We started with a nanobody of 116 residues, set against the ferredoxin subunit of the bifunctional 3-phenylpropionate/cinnamic acid dioxygenase.

Our target was this chain: MIFVGELSDIPVGESVRVQGRVAIAVFNVDGDLYAIDDTCTHQDASLSDGWLEGCAVECPLHAACFDLRTGQPSGPPAKTPVRTHQVVVDEDGAVYVNETDSAEATDTTESAQAGFEAAV

And here was our starting design: EVQLVESGGGQVETGGSLRLSCQASGSTYSILSMAWFRQRPGKEREFVATINLSTGSTTYGSSVKGRFTISRDNAKSTVYLQMNSLKPEDTAVYYCYALMKHGQSWGQGTQVTVSS

The predicted pose of the binder on its target:
């Protein structure tokens, strides 16, 4: 797992980028943390520099939007989802990301949806 | 880019104290928080303490709470770990960590050995 920090290191409405096998963006939405691949699938822009609106982030270059819970784009110009990753907060308040491996890169078919939609 | 160098490790008896230092260099203005981790023999690296450099807010691992204190000197780009009431189970390599908005850095580690 990849250590990030603790919850206060990512204020509500903010994000950080950490390095796993690929760069991962971690967003704080109303006290809940979401992790996705940092690279926008439309253009190689950093989603940690994007605009948060609810549980969606807008790519800073071309207004591609992605749902933070599912990684799904909301429509053009993005067509390919970004991967989502599990965020773990331990008993001491330390924040980690469990990076989805390459075999799980098609996690849109895995049951990650049921586990990662905790906000529902 | 940020580089981190730990110092202050050594050998101490149970009940003793040590103070670790971590000096940051490079783009230190970009650091959001700094932390200490440790790796005990045969164990995974575990969280010890963190401090937000802007607010001074701190969080501690449960095994060190009340005994260890993390502090900062922003002018020196340095973070400290004051370790009191040391126990043999505190024996580990202690690593400094820095979080930036667009990345993270780790130090090389400093050995702390607590003898019974």
């Amino acid at each position: 797992m990849i250590f990030v920090g603790e919850l206060s290191d990512i204020p509500v409405g903010e994000s950080v980028r950490v390095q796993g096998r690929v760069a991962i963006a971690v967003f704080n939405v109303d006290g809940d943390l979401y992790a996705i691949d940092d690279t926008c699938t439309h253009q190689d822009a950093s989603l940690s520099d994007g605009w948060l609106e609810g549980c969606a982030v807008e790519c800073p270059l071309h207004a591609a939007c992605f749902d933070l819970r599912t990684g799904q784009p909301s429509g053009p110009p993005a067509k390919t989802p970004v991967r989502t990753h599990q965020v773990v907060v331990d008993e001491d308040g330390a924040v980690y990301v469990n990076e989805t491996d390459s075999a799980e890169a098609t996690d849109t078919t895995e049951s990650a949806q049921a586990g990662f939609e905790a906000a529902v | 880019e940020v580089q981190l160098v730990e110092s202050g490790g050594g050998q101490v008896e149970t009940g003793g104290s040590l103070r670790l230092s971590c000096q940051a260099s490079g783009s230190t203005y970009s650091i959001l928080s700094m932390a200490w981790f440790r790796q005990r023999p045969g164990k995974e690296r575990e969280f010890v303490a963190t401090i937000n450099l802007s607010t001074g807010s701190t969080t501690y691992g449960s095994s060190v709470k009340g005994r260890f204190t993390i502090s900062r000197d922003n002018a020196k780009s340095t973070v400290y770990l004051q370790m009191n009431s040391l126990k043999p189970e505190d024996t580990a390599v202690y690593y400094c960590y820095a979080l930036m908005k667009h990345g993270q850095s780790w130090g090389q580690g400093t050995q702390v050995t607590v003898s019974s």

Every structure and every verdict on binding was a prediction, with no experiment behind it. Numbering ran straight along each chain, without an antibody scheme.

The nanobody laid its CDR3 along a strand of the target, where its Lys101 and Gly103 made backbone-to-backbone hydrogen bonds with the target's Arg17. Nearby, the binder's Ala35, Phe37, Phe47 and Tyr97 gathered around the target's Phe3, while Ser33 in CDR1 and Asn52 in CDR2 hydrogen-bonded to the target's Asp9. Each round tested a substitution on the best design so far, which we'll call the template.

## Round 1: L99W

We began in CDR3, where Leu99 rested against the target's Val4. The L99W variant was built from the starting design, and it was predicted to be by far the weaker binder. The model could not place it with confidence. Tryptophan is hydrophobic like leucine, but its rigid double ring probably needed more room than this spot offered.

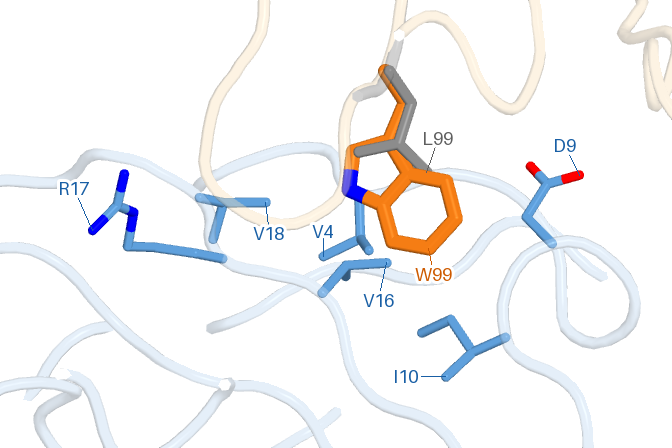
L99W overlaid on the template's pose near the target's Val4, Val16 and Val18, with the old side chain gray, the new one orange and target residues blue. These views use one predicted model apiece and draw its polar contacts as dashes; a bond that most other predictions lack is treated as absent in the text.

## Round 2: L99F

Next, that same leucine against the target's Val4 became phenylalanine. With L99F, the complex was expected to form much less readily. Again no reliable pose emerged, suggesting that even a single flat ring suited the space poorly.

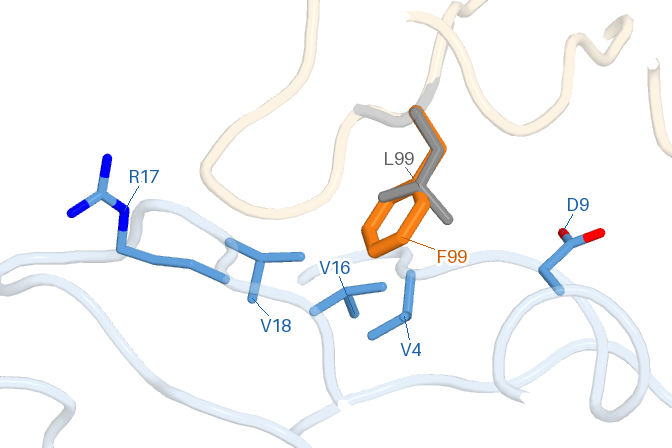
L99F overlaid on the template's pose, beside the target's Val4, Val16 and Val18.

## Round 3: L32I

Over in CDR1, Leu32 only grazed the target's Asp9 and Val16. Our model estimated that L32I boosted binding, and this variant became the template.

The isoleucine packed against Asp9. Notice that size and hydrophobicity stayed essentially the same. Isoleucine simply branches closer to the backbone, which may have put its bulk where the target could meet it.

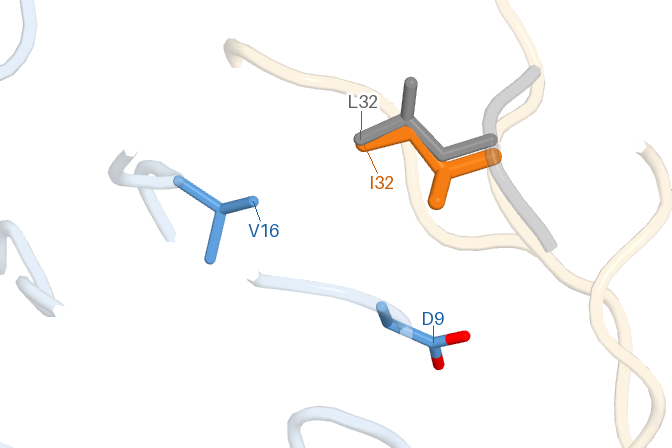
L32I with the target's Asp9 and Val16.

## Round 4: N52G

Asn52, in CDR2, hydrogen-bonded to the target's Asp9, and N52G removed its side chain. Given that substitution, the model expected diminished binding. Glycine kept only a faint contact with Asp9. An amide is a natural hydrogen-bond donor for a carboxylate, and losing it was the likely cost.

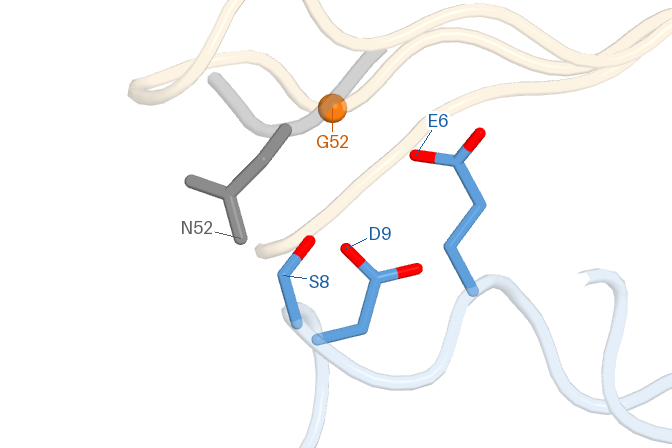
N52G near the target's Glu6, Ser8 and Asp9.

## Round 5: N52D

Then we exchanged the binder's Asn52, still bonded to the target's Asp9, for aspartate. Built from the template, N52D was computed to be a much weaker binder, and it had no dependable pose. The shape had hardly changed, but a donor had become a negative charge. With the target's Asp9 and Glu6 both close by, repulsion seemed a reasonable explanation.

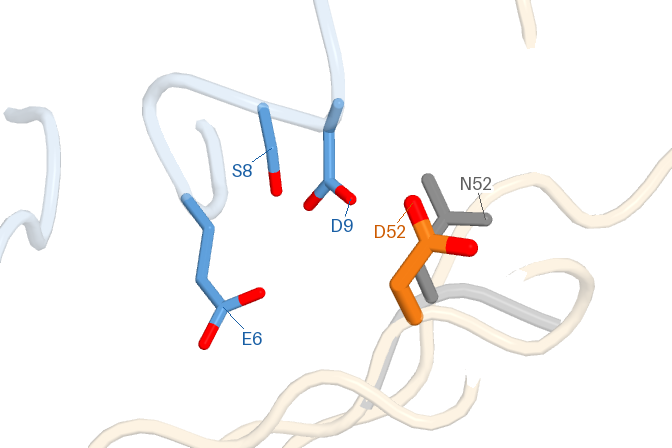
N52D beside the target's Glu6, Ser8 and Asp9.

## Round 6: T59W

Thr59, also in CDR2, now just brushed the target's Glu6, Asp92 and Ala94. With T59W, the complex was predicted to form far less readily.

The tryptophan did pack against Glu6. Elsewhere, the binder's Gln104 gained packing on the target's Gln19, while its Leu99 lost packing on Asp9. These contacts did not account for so large a drop, though the bulky ring may have disturbed how the binder sat.

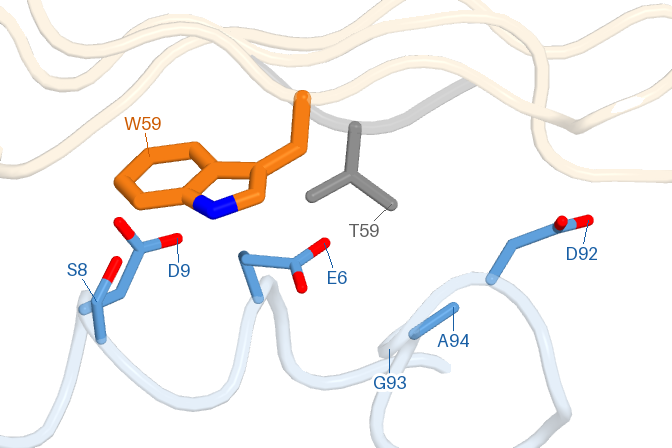
T59W among the target's Glu6, Asp92 and Ala94.

## Round 7: L99F

We returned to L99F, this time with Ile32 in place and the binder's Leu99 nestled against the target's Val4, Asp9 and Val16. Our model estimated that the substitution sharply diminished binding. It found no convincing placement, so the change in CDR1 had apparently made no room for a ring.

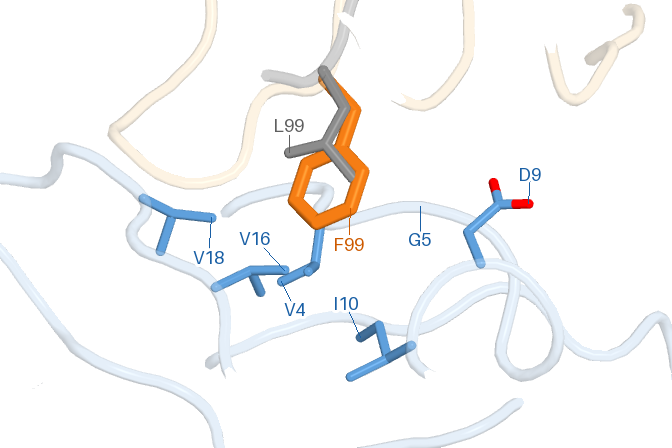
L99F with the target's Val4, Asp9, Val16 and Val18.

## Round 8: H102E

His102, in CDR3, hydrogen-bonded to the target's Asp49 and, through its backbone, to Arg17. Given H102E, the model expected essentially unaltered binding, and we kept the template.

Glutamate held the backbone bond to Arg17 but lost the one to Asp49. Farther off, the binder's Lys65 gained a salt bridge with the target's Asp92. Either the histidine's bond mattered little or the new bridge made up for it; this round could not tell us which.

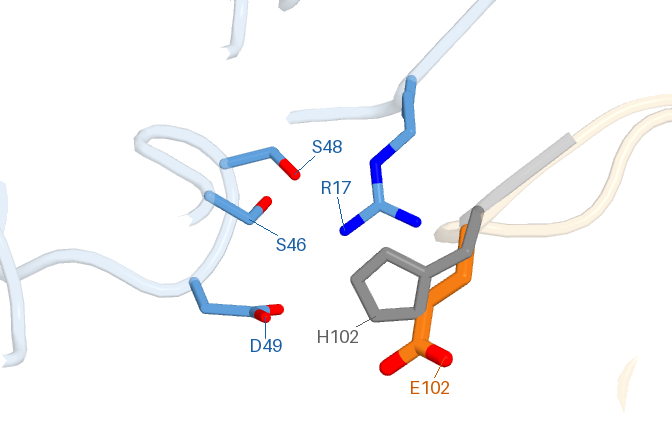
H102E near the target's Arg17, Ser48 and Asp49.

## Round 9: L99W

Tryptophan also went into the Ile32 template, replacing the leucine that touched the target's Val4, Asp9 and Val16. This L99W variant was predicted to be the weaker binder by a wide margin, with no trustworthy pose. Both aromatic residues had now fared badly in both backgrounds, which pointed to a tight space better filled by an aliphatic side chain.

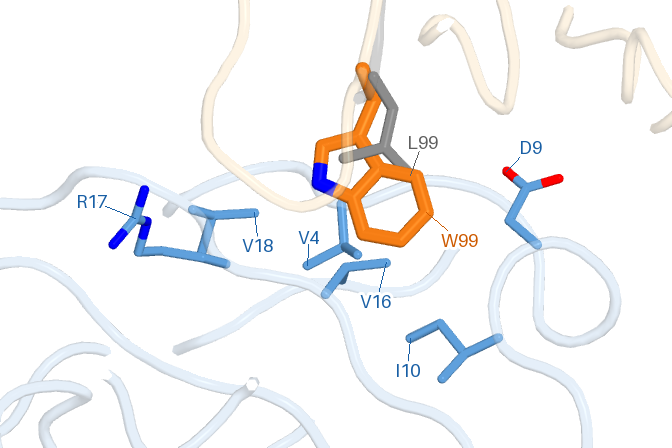
L99W overlaid on the template's pose, next to the target's Val4, Asp9 and Val16.

## Round 10: N52Y

Back in CDR2, tyrosine replaced the asparagine that bonded to the target's Asp9. With N52Y, the complex was expected to form much less readily, and its arrangement was left uncertain. Tyrosine can donate a hydrogen bond too, but from the far end of a large ring. Taken with glycine and aspartate, this suggested that the position needed a compact, neutral donor.

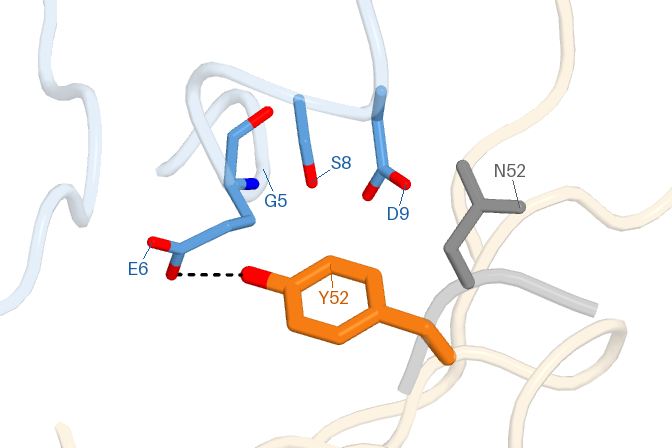
N52Y with the target's Gly5, Glu6, Ser8 and Asp9.

## Round 11: G103N

Gly103, in CDR3, paired its backbone with that of the target's Arg17. Our model estimated that G103N did not appreciably change binding, so the template stayed.

The asparagine made only slight contact with Arg17, but the binder's Gln104 picked up a hydrogen bond to that residue's backbone. Meanwhile, Leu99 lost its packing on the target's Val4 and Val16. The loop seemed to have settled into a different, roughly equivalent fit.

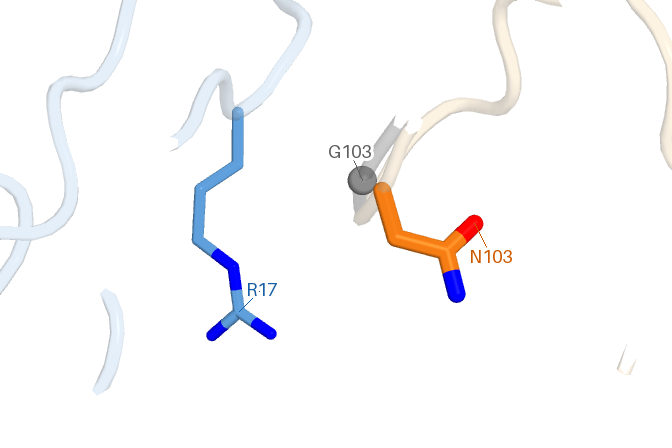
G103N alongside the target's Arg17.

## Round 12: I32P

Ile32, in CDR1, was packed against the target's Asp9 when we replaced it with proline. Given I32P, the model expected greatly diminished binding and could not settle on a pose. Proline has less reach, restricts the backbone and lacks an amide hydrogen, so it may have both given up the packing and bent the loop.

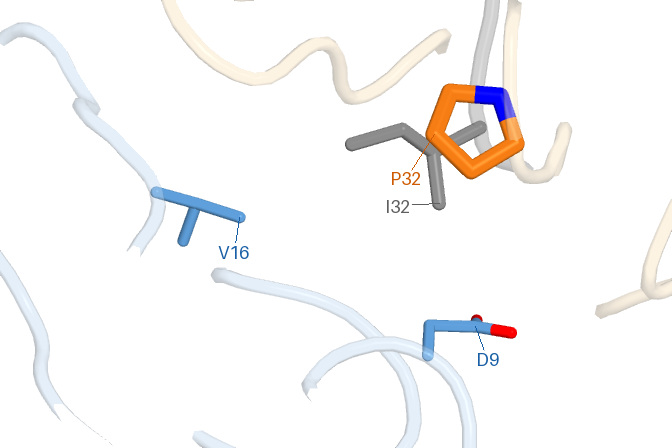
I32P near the target's Asp9 and Val16.

## Round 13: Y97K

Tyr97, at the base of CDR3, packed against the target's Phe3 and Val4 and hydrogen-bonded to the backbone of each. The Y97K variant, made from the template, was predicted to be a far weaker binder. No credible pose came out. Lysine removed both ring and hydroxyl, and probably brought a charge into a largely hydrophobic patch.

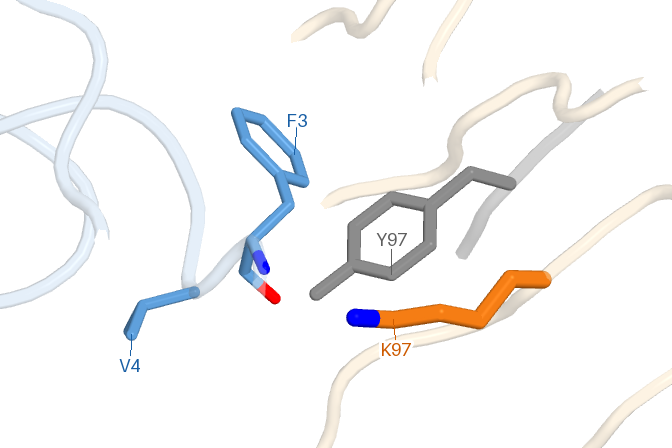
Y97K with the target's Phe3 and Val4.

## Round 14: T58S

Thr58, in CDR2, made only glancing contact with the target's Glu6. With T58S, the complex was expected to form about as readily, and we stayed with the template. Serine touched Glu6 just as lightly, so threonine's extra methyl group had presumably done little at the interface.

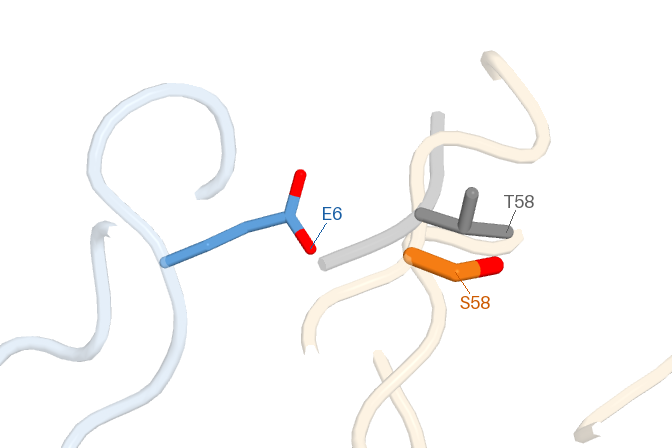
T58S beside the target's Glu6.

## Round 15: I32N

Next, asparagine replaced the binder's Ile32, which leaned on the target's Asp9. Our model estimated that I32N severely diminished binding, and it offered no pose we could rely on. You might have expected an amide to suit an aspartate, as it did at position 52. But leucine, isoleucine, proline and asparagine together suggested that position 32 called for branched hydrophobic bulk.

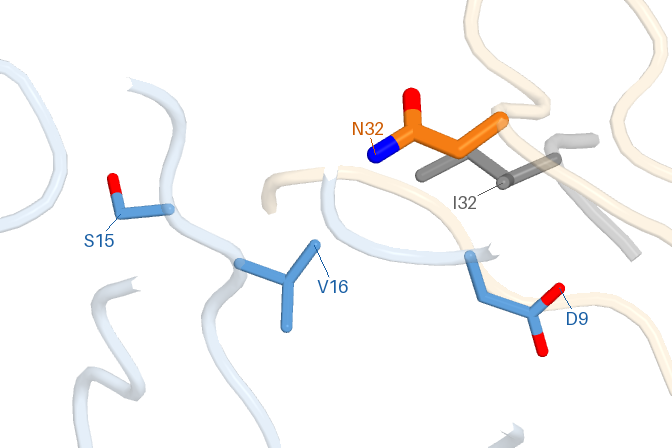
I32N near the target's Asp9, Ser15 and Val16.

## Round 16: Y97F

Y97F took just the hydroxyl from the binder's Tyr97, which packed on the target's Phe3 and Val4 and bonded to their backbones. Given this substitution, the model expected heavily diminished binding.

Those hydrogen bonds vanished, and the ring packed on the target's Gly5 instead. The binder's Ile32, Phe47 and Leu99 lost packing on Asp9, Phe3 and Val4, respectively. Its Ser33 and Thr50 gained contacts with Asp9, and its Gln104 bonded to the backbone of Val4, evidently without compensating. Since neither lysine nor phenylalanine could stand in, we inferred that tyrosine's ring-mounted hydroxyl helped hold the interface in register.

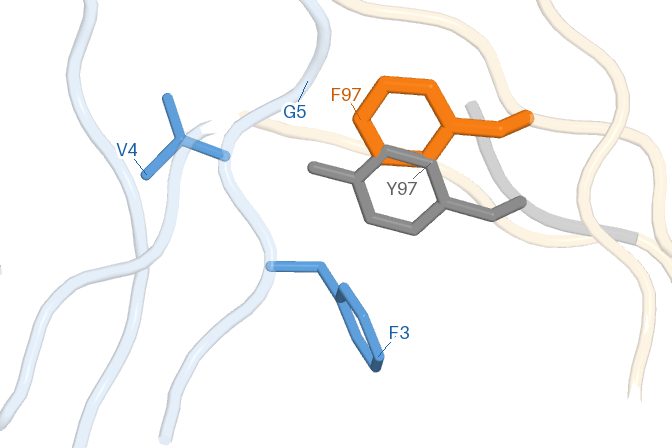
Y97F with the target's Phe3, Val4 and Gly5.

## Round 17: Q104N

Gln104, in CDR3, packed on the target's Val18 and hydrogen-bonded to the backbones of Phe3 and Gln19. The Q104N variant was built from the template and predicted to be the stronger binder, so we carried it forward.

Asparagine, one methylene shorter, kept the Val18 packing and the Gln19 bond. The Phe3 bond disappeared, as did packing between the binder's Leu99 and the target's Asp9. The contacts alone did not explain the gain; perhaps the shorter amide fitted with less strain.

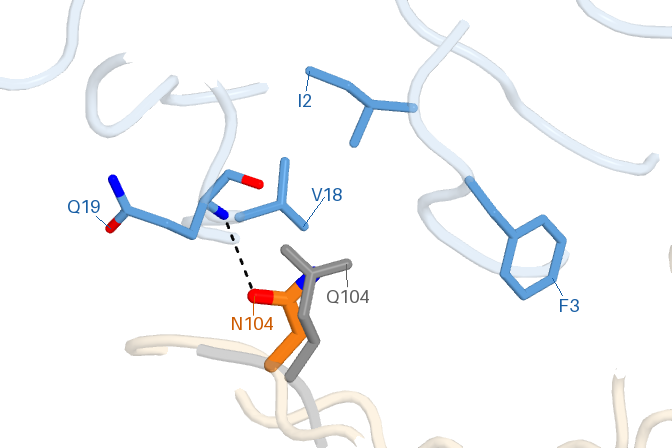
Q104N among the target's Phe3, Val18 and Gln19.

## Round 18: S33G

Ser33, in CDR1, hydrogen-bonded to the target's Asp9. With S33G, the complex was predicted to form about as readily, and the template stood.

Glycine scarcely reached Asp9. However, the binder's Ala35 gained packing on the target's Phe3, and its Asn52 gained hydrogen bonds through its own backbone to Glu6 and to the backbone of Ser8. Those may have offset the lost bond.

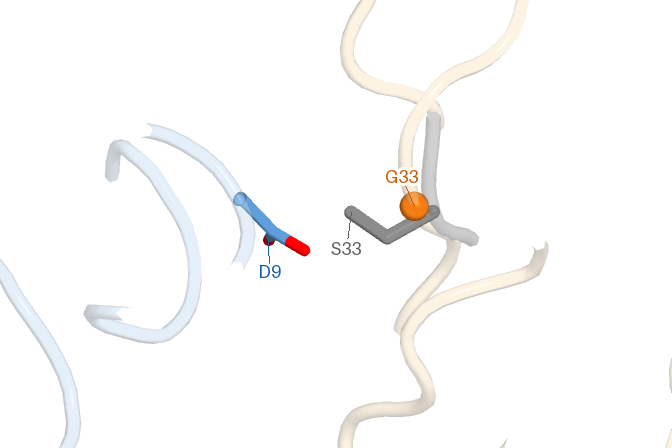
S33G next to the target's Asp9.

## Where we ended up

The best design carried two substitutions, L32I and Q104N. It was predicted to bind far better than the starting design, although confidence in its modelled interface was only moderate.

Its sequence was: EVQLVESGGGQVETGGSLRLSCQASGSTYSIISMAWFRQRPGKEREFVATINLSTGSTTYGSSVKGRFTISRDNAKSTVYLQMNSLKPEDTAVYYCYALMKHGNSWGQGTQVTVSS

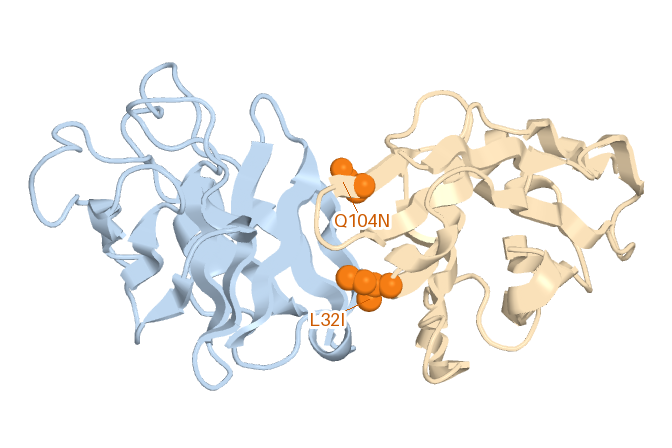
The whole final complex, with the target pale blue, the binder pale orange and the side chains that differ from the start as orange spheres.

So what did this target want? Around its Phe3 and Val4, the predictions favored hydrophobic packing from the binder's Phe37 and Phe47, plus a tyrosine at 97 that could also bond to the backbone. Against the target's Val4 and Val16, they favored leucine at binder position 99. At the target's Asp9, they favored a branched hydrophobic residue at 32, preferably isoleucine, and a small neutral donor, asparagine, at 52.

Along the target's strand from Ser15 to Gln19, the favored design kept backbone bonds from binder residues 101 to 103 and placed a short amide at 104. Lys101 also bonded to the target's Ser15 and Ser48, though it was never varied. Binder positions 33, 58, 102 and 103 each accepted the one substitution tried, without predicted gain.

The predictions argued against aromatic rings at binder positions 52 and 99, tryptophan at 59, an acid or glycine at 52, proline or asparagine at 32, and losing the tyrosine at 97. What they favored were small adjustments of shape that preserved each side chain's chemistry.